# Fitting a minibinder to a GCN5-related N-acetyltransferase

This site on a GCN5-related N-acetyltransferase from Arcanobacterium poses a problem of mixed chemistry. Its strands set acidic and basic side chains right beside hydrophobic ones, and the adjoining helices and loops are rich in aromatic rings. A binder has to cover the greasy patches while compensating any charged groups that it shields from water.

The target sequence is: MKSLDSCVPATIAGYSVRIPPVSWAGRIADFDRGAFGRDAWPESLWRDELGGAERTYLLLEDEPDPLRSLGEIVAVGGVSYYDDAEILTIAVSPHFRRRGIGHQLLAALLNIAEFYGANRAFLEVRAAHKGVQKMYADAGFRQIAVRKRYYSDDDAVVMLRES

The starting 83-residue minibinder is: MTREELLEVLRELQERPPFATYLFDSPSGVVLFEEPEEAAEQFEDPEDIEAAIRMLLSGRTSVELSNGTRFYYRPKRYEKPAA

Backbone model:
């Protein structure tokens, strides 16, 4: 018998991985603002998401040193998987970029979705963010649509991955 | 079931999350609609209408229609890029 714990790697890119508790909503919301600015979710939405059914968030943490009680949040990502999957977010700290963290976190989220039986995954990204689109394309996503002016200052590219 | 019944369900769902996308994926391509009226107009077969209503009321996000098209209901609670 397999469980969610069996799909969650102990580390990603050398950083410890955990499923964050709902009580971390505020800490994660602060991190999200640093990574996404005005696109970030408020704490109340993070609380709902962390406690929500049929979705999983993973948090990567830099190891705490002996003089600190908590490590630094490196990345947070989430996936939902009732019925088709949705990549809800992938946020990587600006201080930890260019280390393949986003790609590896994406792979872990897709594995979770497949474990729960979702054979298709969707997402939206900003049309201006070509590097992000390439990361998703390298993972097997393809552009299927454009939503004009979906963001206040940009279009959204809708991407789909079938497994 | 009827298009009017489907439209009523779509309108009720759209009020809860502030955004929705209705996507039709077929071998001939993908068509996307943002309005419930436009989405409802794509349905002809009463069996497909019933399947869509059952899907929506059960909270599922997609269903295969009789012609091989897959209908997706993609609600959004927020406008957040995936990365």
């Amino acid at each position: 018998m397999k469980s969610l714990d069996s799909c969650v790697p102990a580390t990603i890119a050398g950083y410890s991985v955990r499923i964050p508790p709902v009580s971390w909503a505020g800490r994660i919301a602060d991190f999200d603002r640093g990574a996404f600015g005005r696109d970030a979710w408020p704490e109340s939405l993070w609380r709902d998401e962390l406690g929500g059914a049929e979705r999983t968030y993973l948090l990567l943490e830099d190891e705490p040193d002996p003089l600190r009680s908590l490590g630094e949040i490196v990345a947070v990502g989430g996936v939902s998987y009732y019925d088709d999957a949705e990549i809800l977010t992938i946020a990587v700290s600006p201080h930890f970029r260019r280390r393949g963290i986003g790609h590896q976190l994406l792979a872990a989220l897709l594995n979770i979705a497949e474990f729960y039986g979702a054979n298709r995954a969707f997402l939206e990204v900003r049309a201006a963010h070509k590097g992000v689109q390439k990361m998703y394309a390298d993972a097997g996503f393809r552009q299927i649509a454009v939503r004009k002016r979906y963001y206040s200052d940009d279009d959204a590219v809708v991407m789909l991955r079938e497994s | 079931m009827t298009r009017e019944e489907l439209l009523e369900v779509l309108r009720e769902l759209q009020e809860r999350p502030p955004f929705a996308t209705y996507l039709f994926d077929s071998p001939s391509g993908v068509v996307l609609f943002e309005e419930p009226e436009e989405a409802a107009e794509q349905f002809e077969d009463p069996e497909d209408i019933e399947a869509a209503i059952r899907m929506l009321l059960s909270g599922r996000t997609s269903v295969e229609l009789s012609n091989g098209t897959r209908f997706y209901y993609r609600p959004k609670r927020y406008e957040k890029p995936a990365a």

All structures and binding effects here are computed predictions, not experimental findings. Each mutant is built on the best design so far, the template, and compared with it.

## E79K

Predicted binding to the target improves after E79K. The binder's Glu79, in its C-terminal tail, lies against target Tyr150 and Tyr151. Lysine keeps those contacts and adds a hydrogen bond to the Tyr150 backbone, plausibly helping because its amine can donate to a carbonyl where a carboxylate cannot. Contacts also shift elsewhere, including a new bond from the backbone of binder Phe19 to target Arg147. This mutant becomes the template.

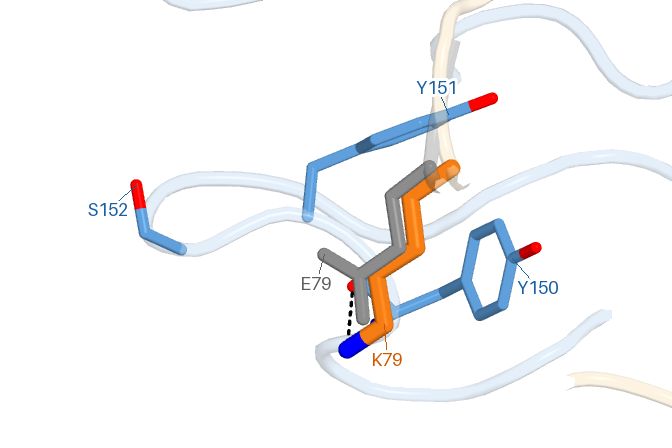
E79K beside target Tyr150, Tyr151 and Ser152, with the old side chain gray, the new one orange and target residues blue. In every panel, a dashed line is a polar contact in that particular model; the text counts only contacts that most of the models share.

## R74W/A83V

R74W/A83V is predicted to leave the binder holding the target less tightly. On binder strand 4, Arg74 forms salt bridges with target Glu86 and Glu124. Tryptophan gives these up, though it stays against target Phe122 and reaches Val158. At the binder's tip, Val83 trades alanine's contacts with target Ile90 and Tyr136 for Phe36 and Val132. The lost charge pairing is a reasonable suspect, but either replacement could be responsible, and neither is kept.

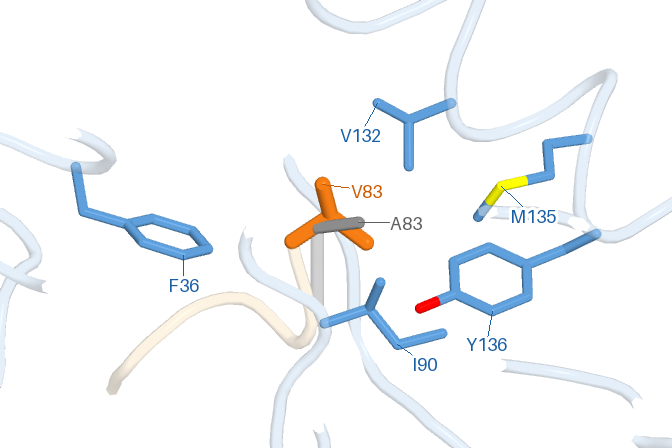
A83V among target Phe36, Ile90, Val132 and Tyr136.

## T21F/Y72F

Binding after T21F/Y72F is greatly improved, at least as modelled. On binder strand 1, Thr21 rests on target Arg147, while phenylalanine extends to Val158 as well. On strand 4, removing the Tyr72 hydroxyl costs a hydrogen bond to target Arg120, but the ring remains against Arg120 and Phe122. Burying more nonpolar surface on the target's strands may explain the gain, although the credit belongs to the pair. Both replacements enter the template.

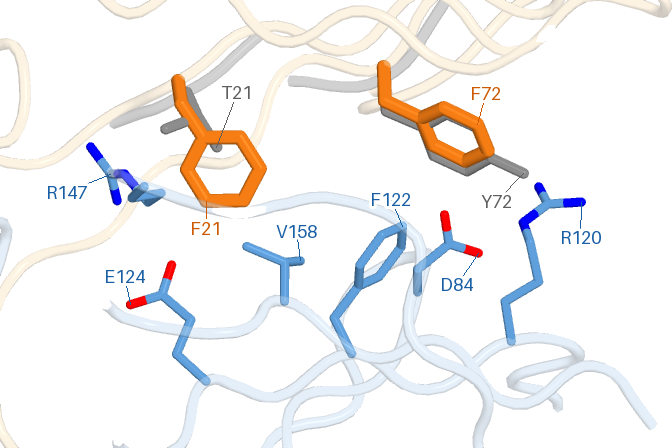
T21F and Y72F with target Arg120, Phe122, Arg147 and Val158.

## A83G

The A83G mutant looks, by prediction, neither better nor worse than the template. Binder Ala83 sits against target Ile90 and Tyr136, whereas glycine only grazes that pocket. The terminal methyl may contribute little, or new contacts made by binder Lys80 and Ala82 may offset its loss. The template is unchanged.

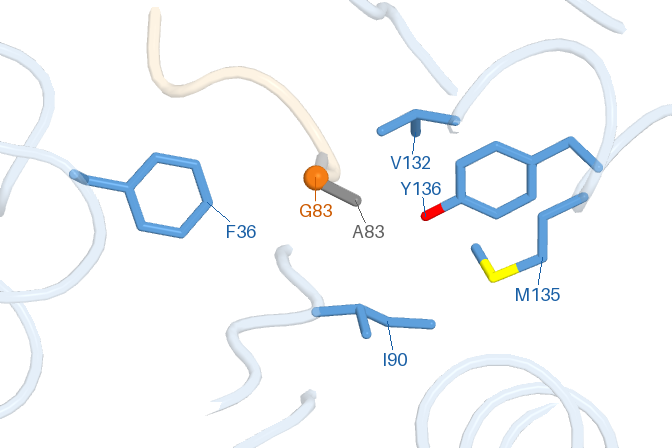
A83G near target Phe36, Ile90, Val132 and Tyr136.

## K80Y/A82E

For K80Y/A82E, computed affinity is sharply down. In the binder's tail, Lys80 pairs with target Asp32, hydrogen-bonds to Thr89 and lies along Phe36 and Trp41. Tyrosine retains only the Trp41 contact.

Binder Ala82 nestles against target Leu123 and Tyr136, making backbone-to-backbone hydrogen bonds with Ile90 and Glu124. Glutamate loses all of this and instead meets target Val125, Arg126 and His129. The tail seems to be unseated, and even a new salt bridge to Arg126 does not rescue the pair. Both replacements are dropped.

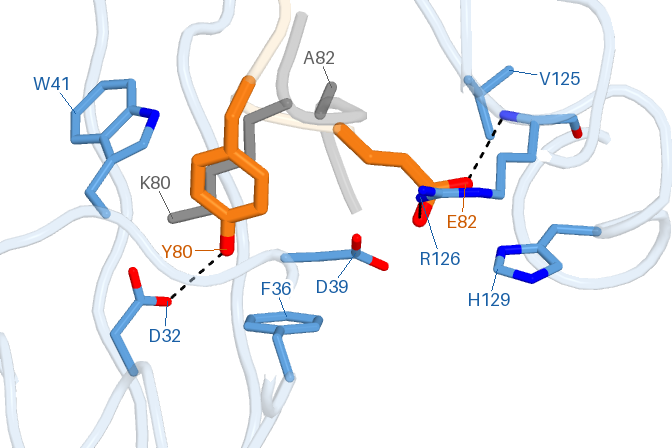
K80Y and A82E with target Asp32, Phe36, Trp41, Arg126 and His129.

## D25E

If D25E were made, binding would be expected to stay about the same. Asp25, on binder strand 1, scarcely reaches target Arg142. The longer glutamate forms a salt bridge with it but also approaches target Glu162, so attraction and repulsion may cancel. The template keeps Asp25.

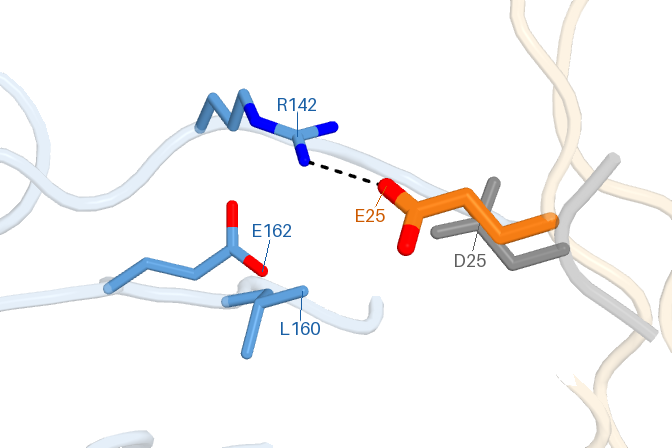
D25E beside target Arg142, Leu160 and Glu162.

## F19I/K76E

Modelled binding deteriorates severely after F19I/K76E. The binder's loop residue Phe19 leans on target Tyr150 and bonds through its backbone to Arg147, and isoleucine loses both interactions. Binder Lys76 bridges target Glu86 and Glu124. Reversing its charge breaks those bridges and puts an acid near Glu124, although the glutamate finds target Arg147 and Tyr150. Binder Lys80 also loses its bridge to target Asp32. Charge mismatch and lost packing may both contribute, and the template stands.

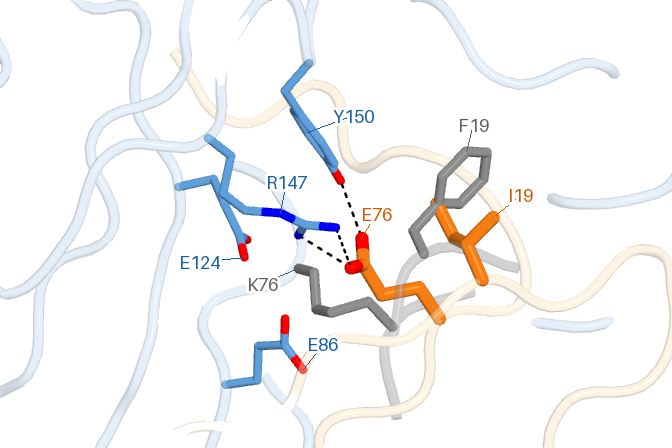
F19I and K76E with target Glu86, Glu124, Arg147 and Tyr150.

## F72W/R74Y

F72W/R74Y probably loosens the binder's hold, according to the prediction. Binder Trp72 keeps phenylalanine's contacts with target Arg120 and Phe122 and adds Leu160. Binder Tyr74 touches target Glu86 and Phe122 but cannot reproduce arginine's salt bridge to Glu86. Both mutants with an aromatic ring at 74 thus lose ground, suggesting that the charge matters, though each carries a second replacement. This pair is set aside.

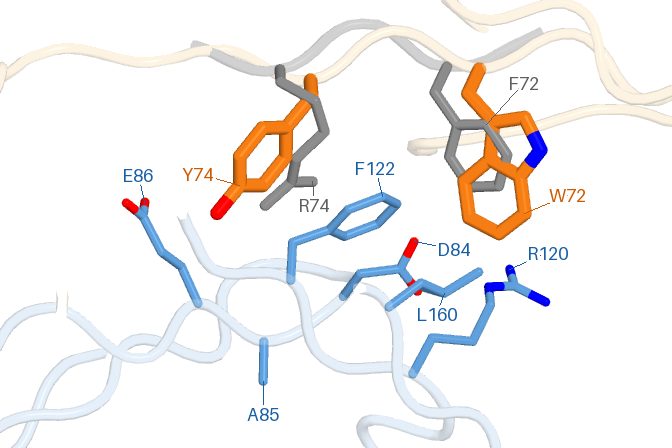
F72W and R74Y with target Glu86, Arg120, Phe122 and Leu160.

## P17F

With P17F, predicted binding is improved. Neither proline nor phenylalanine at this binder loop position makes a persistent contact with the target, and the only change elsewhere is that binder Lys76 stops packing against target Glu124. The contacts do not explain the gain. Phe17 joins the template.

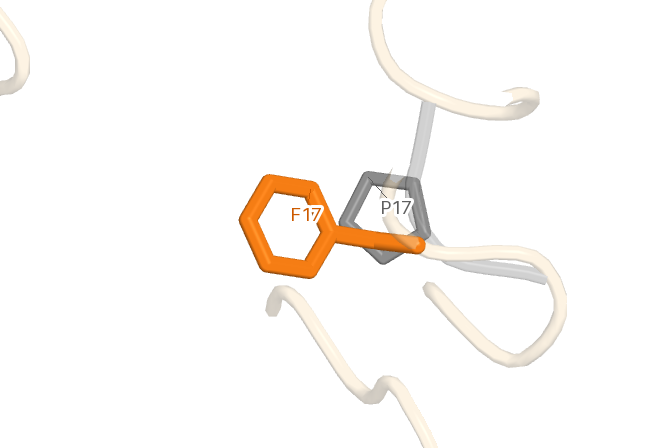
P17F, with no target residue near enough to be drawn.

## F19Y/A20S

In the model, F19Y/A20S looks about as good a binder as the template. Binder Tyr19 preserves the backbone bond to target Arg147 and the contact with Tyr150, while Ser20, like alanine, merely brushes Arg147. The added hydroxyls apparently find nothing useful to do, and neither is carried forward.

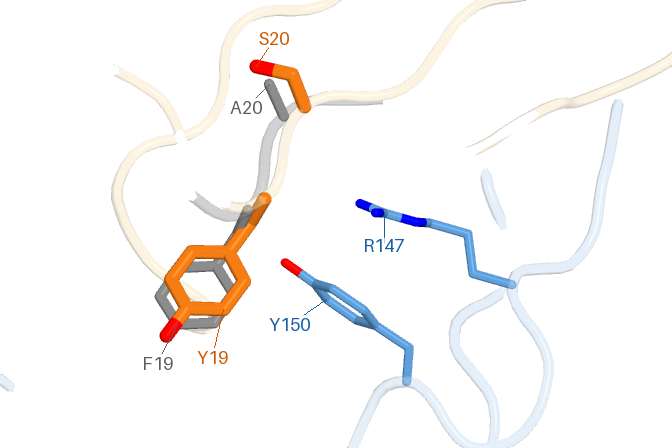
F19Y and A20S beside target Arg147 and Tyr150.

## V30T

Computed affinity is essentially flat for V30T. In the template, Val30 on binder strand 2 makes only glancing contact with target Ile144. The similarly shaped threonine settles against it, but this seems too small a change to matter. Valine stays.

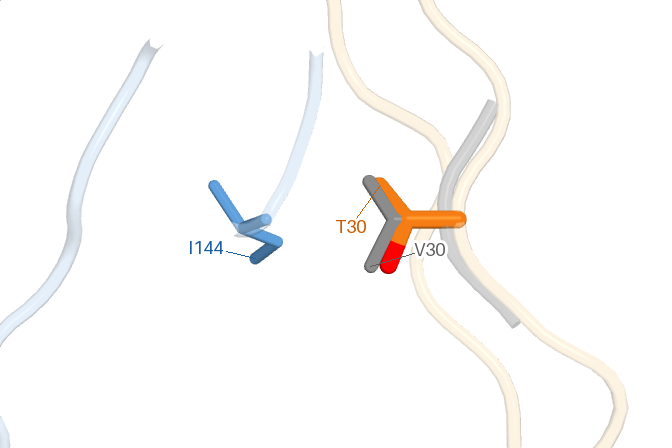
V30T next to target Ile144.

## F21I

If F21I were made, we would expect binding to be compromised. Binder Phe21 now covers target Glu124, Arg147 and Val158, and isoleucine no longer reaches Glu124. This single replacement suggests that hydrophobicity alone is not enough here: a broad, flat ring probably spans these side chains better than a branched one. The template retains Phe21.

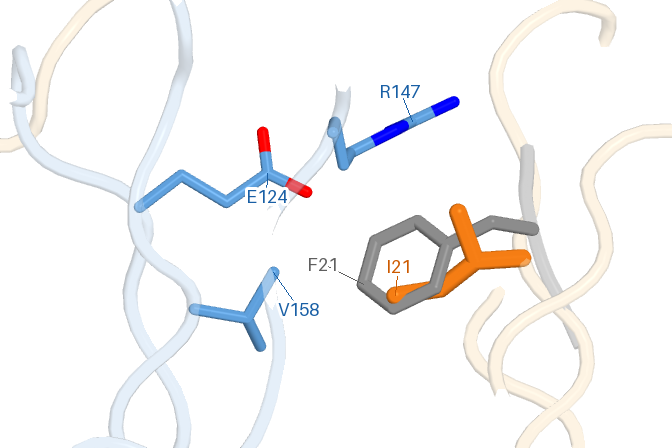
F21I against target Glu124, Arg147 and Val158.

## Q42L

Predicted binding remains comparable after Q42L. The position is on binder helix 2, where neither side chain has a lasting contact with the target. Binder Lys80 loses its hydrogen bond to target Thr89 at no evident cost. The replacement is not adopted.

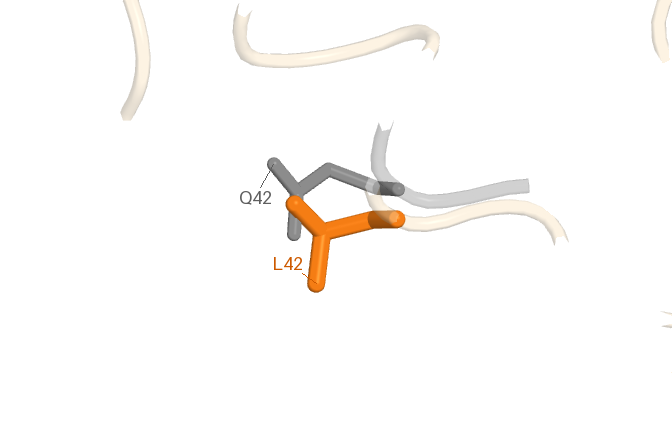
Q42L, with no target residue close enough to show.

## K76R

K76R is predicted to leave the binder less tightly bound. In this template, binder Lys76 pairs with target Glu86, and arginine engages both Glu86 and Glu124. Meanwhile, however, binder Lys80 leaves target Asp32, Phe36 and Trp41 for Glu86, Ile87 and Leu88. The likely lesson is that even a conservative replacement can cost more by rearranging a neighbor than it gains locally. Lys76 is retained.

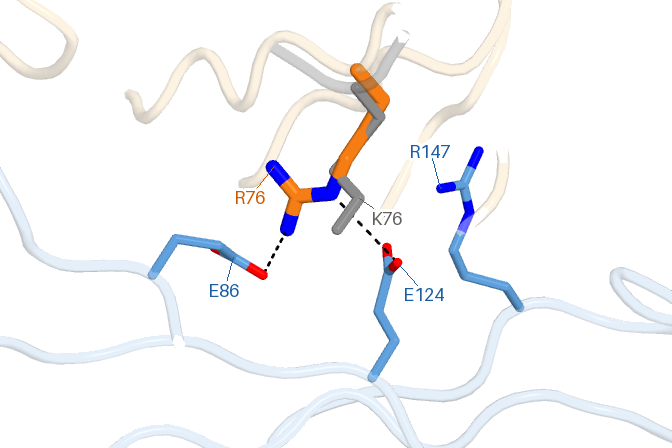
K76R with target Glu86, Glu124 and Arg147.

## K80R/A83G

Binding after K80R/A83G is improved, as computed. Binder Arg80 does what lysine does, pairing with target Asp32, bonding to Thr89 and lying against Phe36 and Trp41. Binder Gly83 gives up close packing with target Ile90, Val132 and Tyr136. Since A83G alone is neutral on an earlier template, arginine is the likelier source of the gain. Its flat guanidinium may suit the aromatic surroundings, but its unchanged partners cannot establish that. Both replacements are kept.

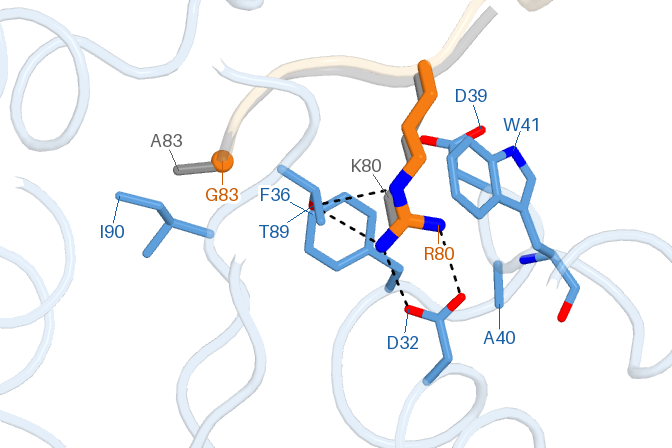
K80R and A83G with target Asp32, Phe36, Trp41, Thr89 and Ile90.

## P17F/T21F/Y72F/E79K/K80R/A83G together

The best design overall combines these replacements. It is predicted to bind far better than the starting design, and its interface is modelled with confidence.

Its sequence is: MTREELLEVLRELQERFPFAFYLFDSPSGVVLFEEPEEAAEQFEDPEDIEAAIRMLLSGRTSVELSNGTRFFYRPKRYKRPAG

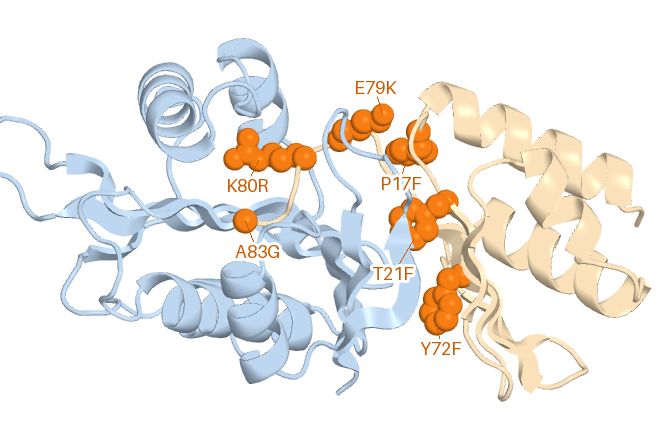
The whole final complex, with the target pale blue, the binder pale orange and side chains that differ from the start as orange spheres.

## What this target wants from a binder

The predictions favor a positively charged stretch running from binder strand 4 into the tail. Arg74 pairs with target Asp84 and Glu86, Lys76 with target Glu86 and Glu124, and Arg80 with target Asp32 beside Phe36 and Trp41. Binder Lys79 bonds to the backbone of target Tyr150. Further along, the binder's small Ala82 appears to let the tail's backbone bond to target Ile90 and Glu124, while position 83 can do without a side chain.

They also favor aromatic cover, most clearly from binder Phe21 across target Glu124, Arg147 and Val158. Binder Phe72 lies on target Arg120 and Phe122, and either phenylalanine or tyrosine serves at binder position 19, against target Tyr150. Binder Phe17 is favored for reasons the contacts do not reveal, whereas the replacements tried at 20, 25, 30 and 42 make little difference.

The predictions argue directly against isoleucine at binder position 21 and arginine at 76. With less certainty, because the evidence comes from paired replacements, they disfavor removing the positive charge at 74, 76 or 80, losing the ring at 19, or putting a larger, acidic side chain at 82.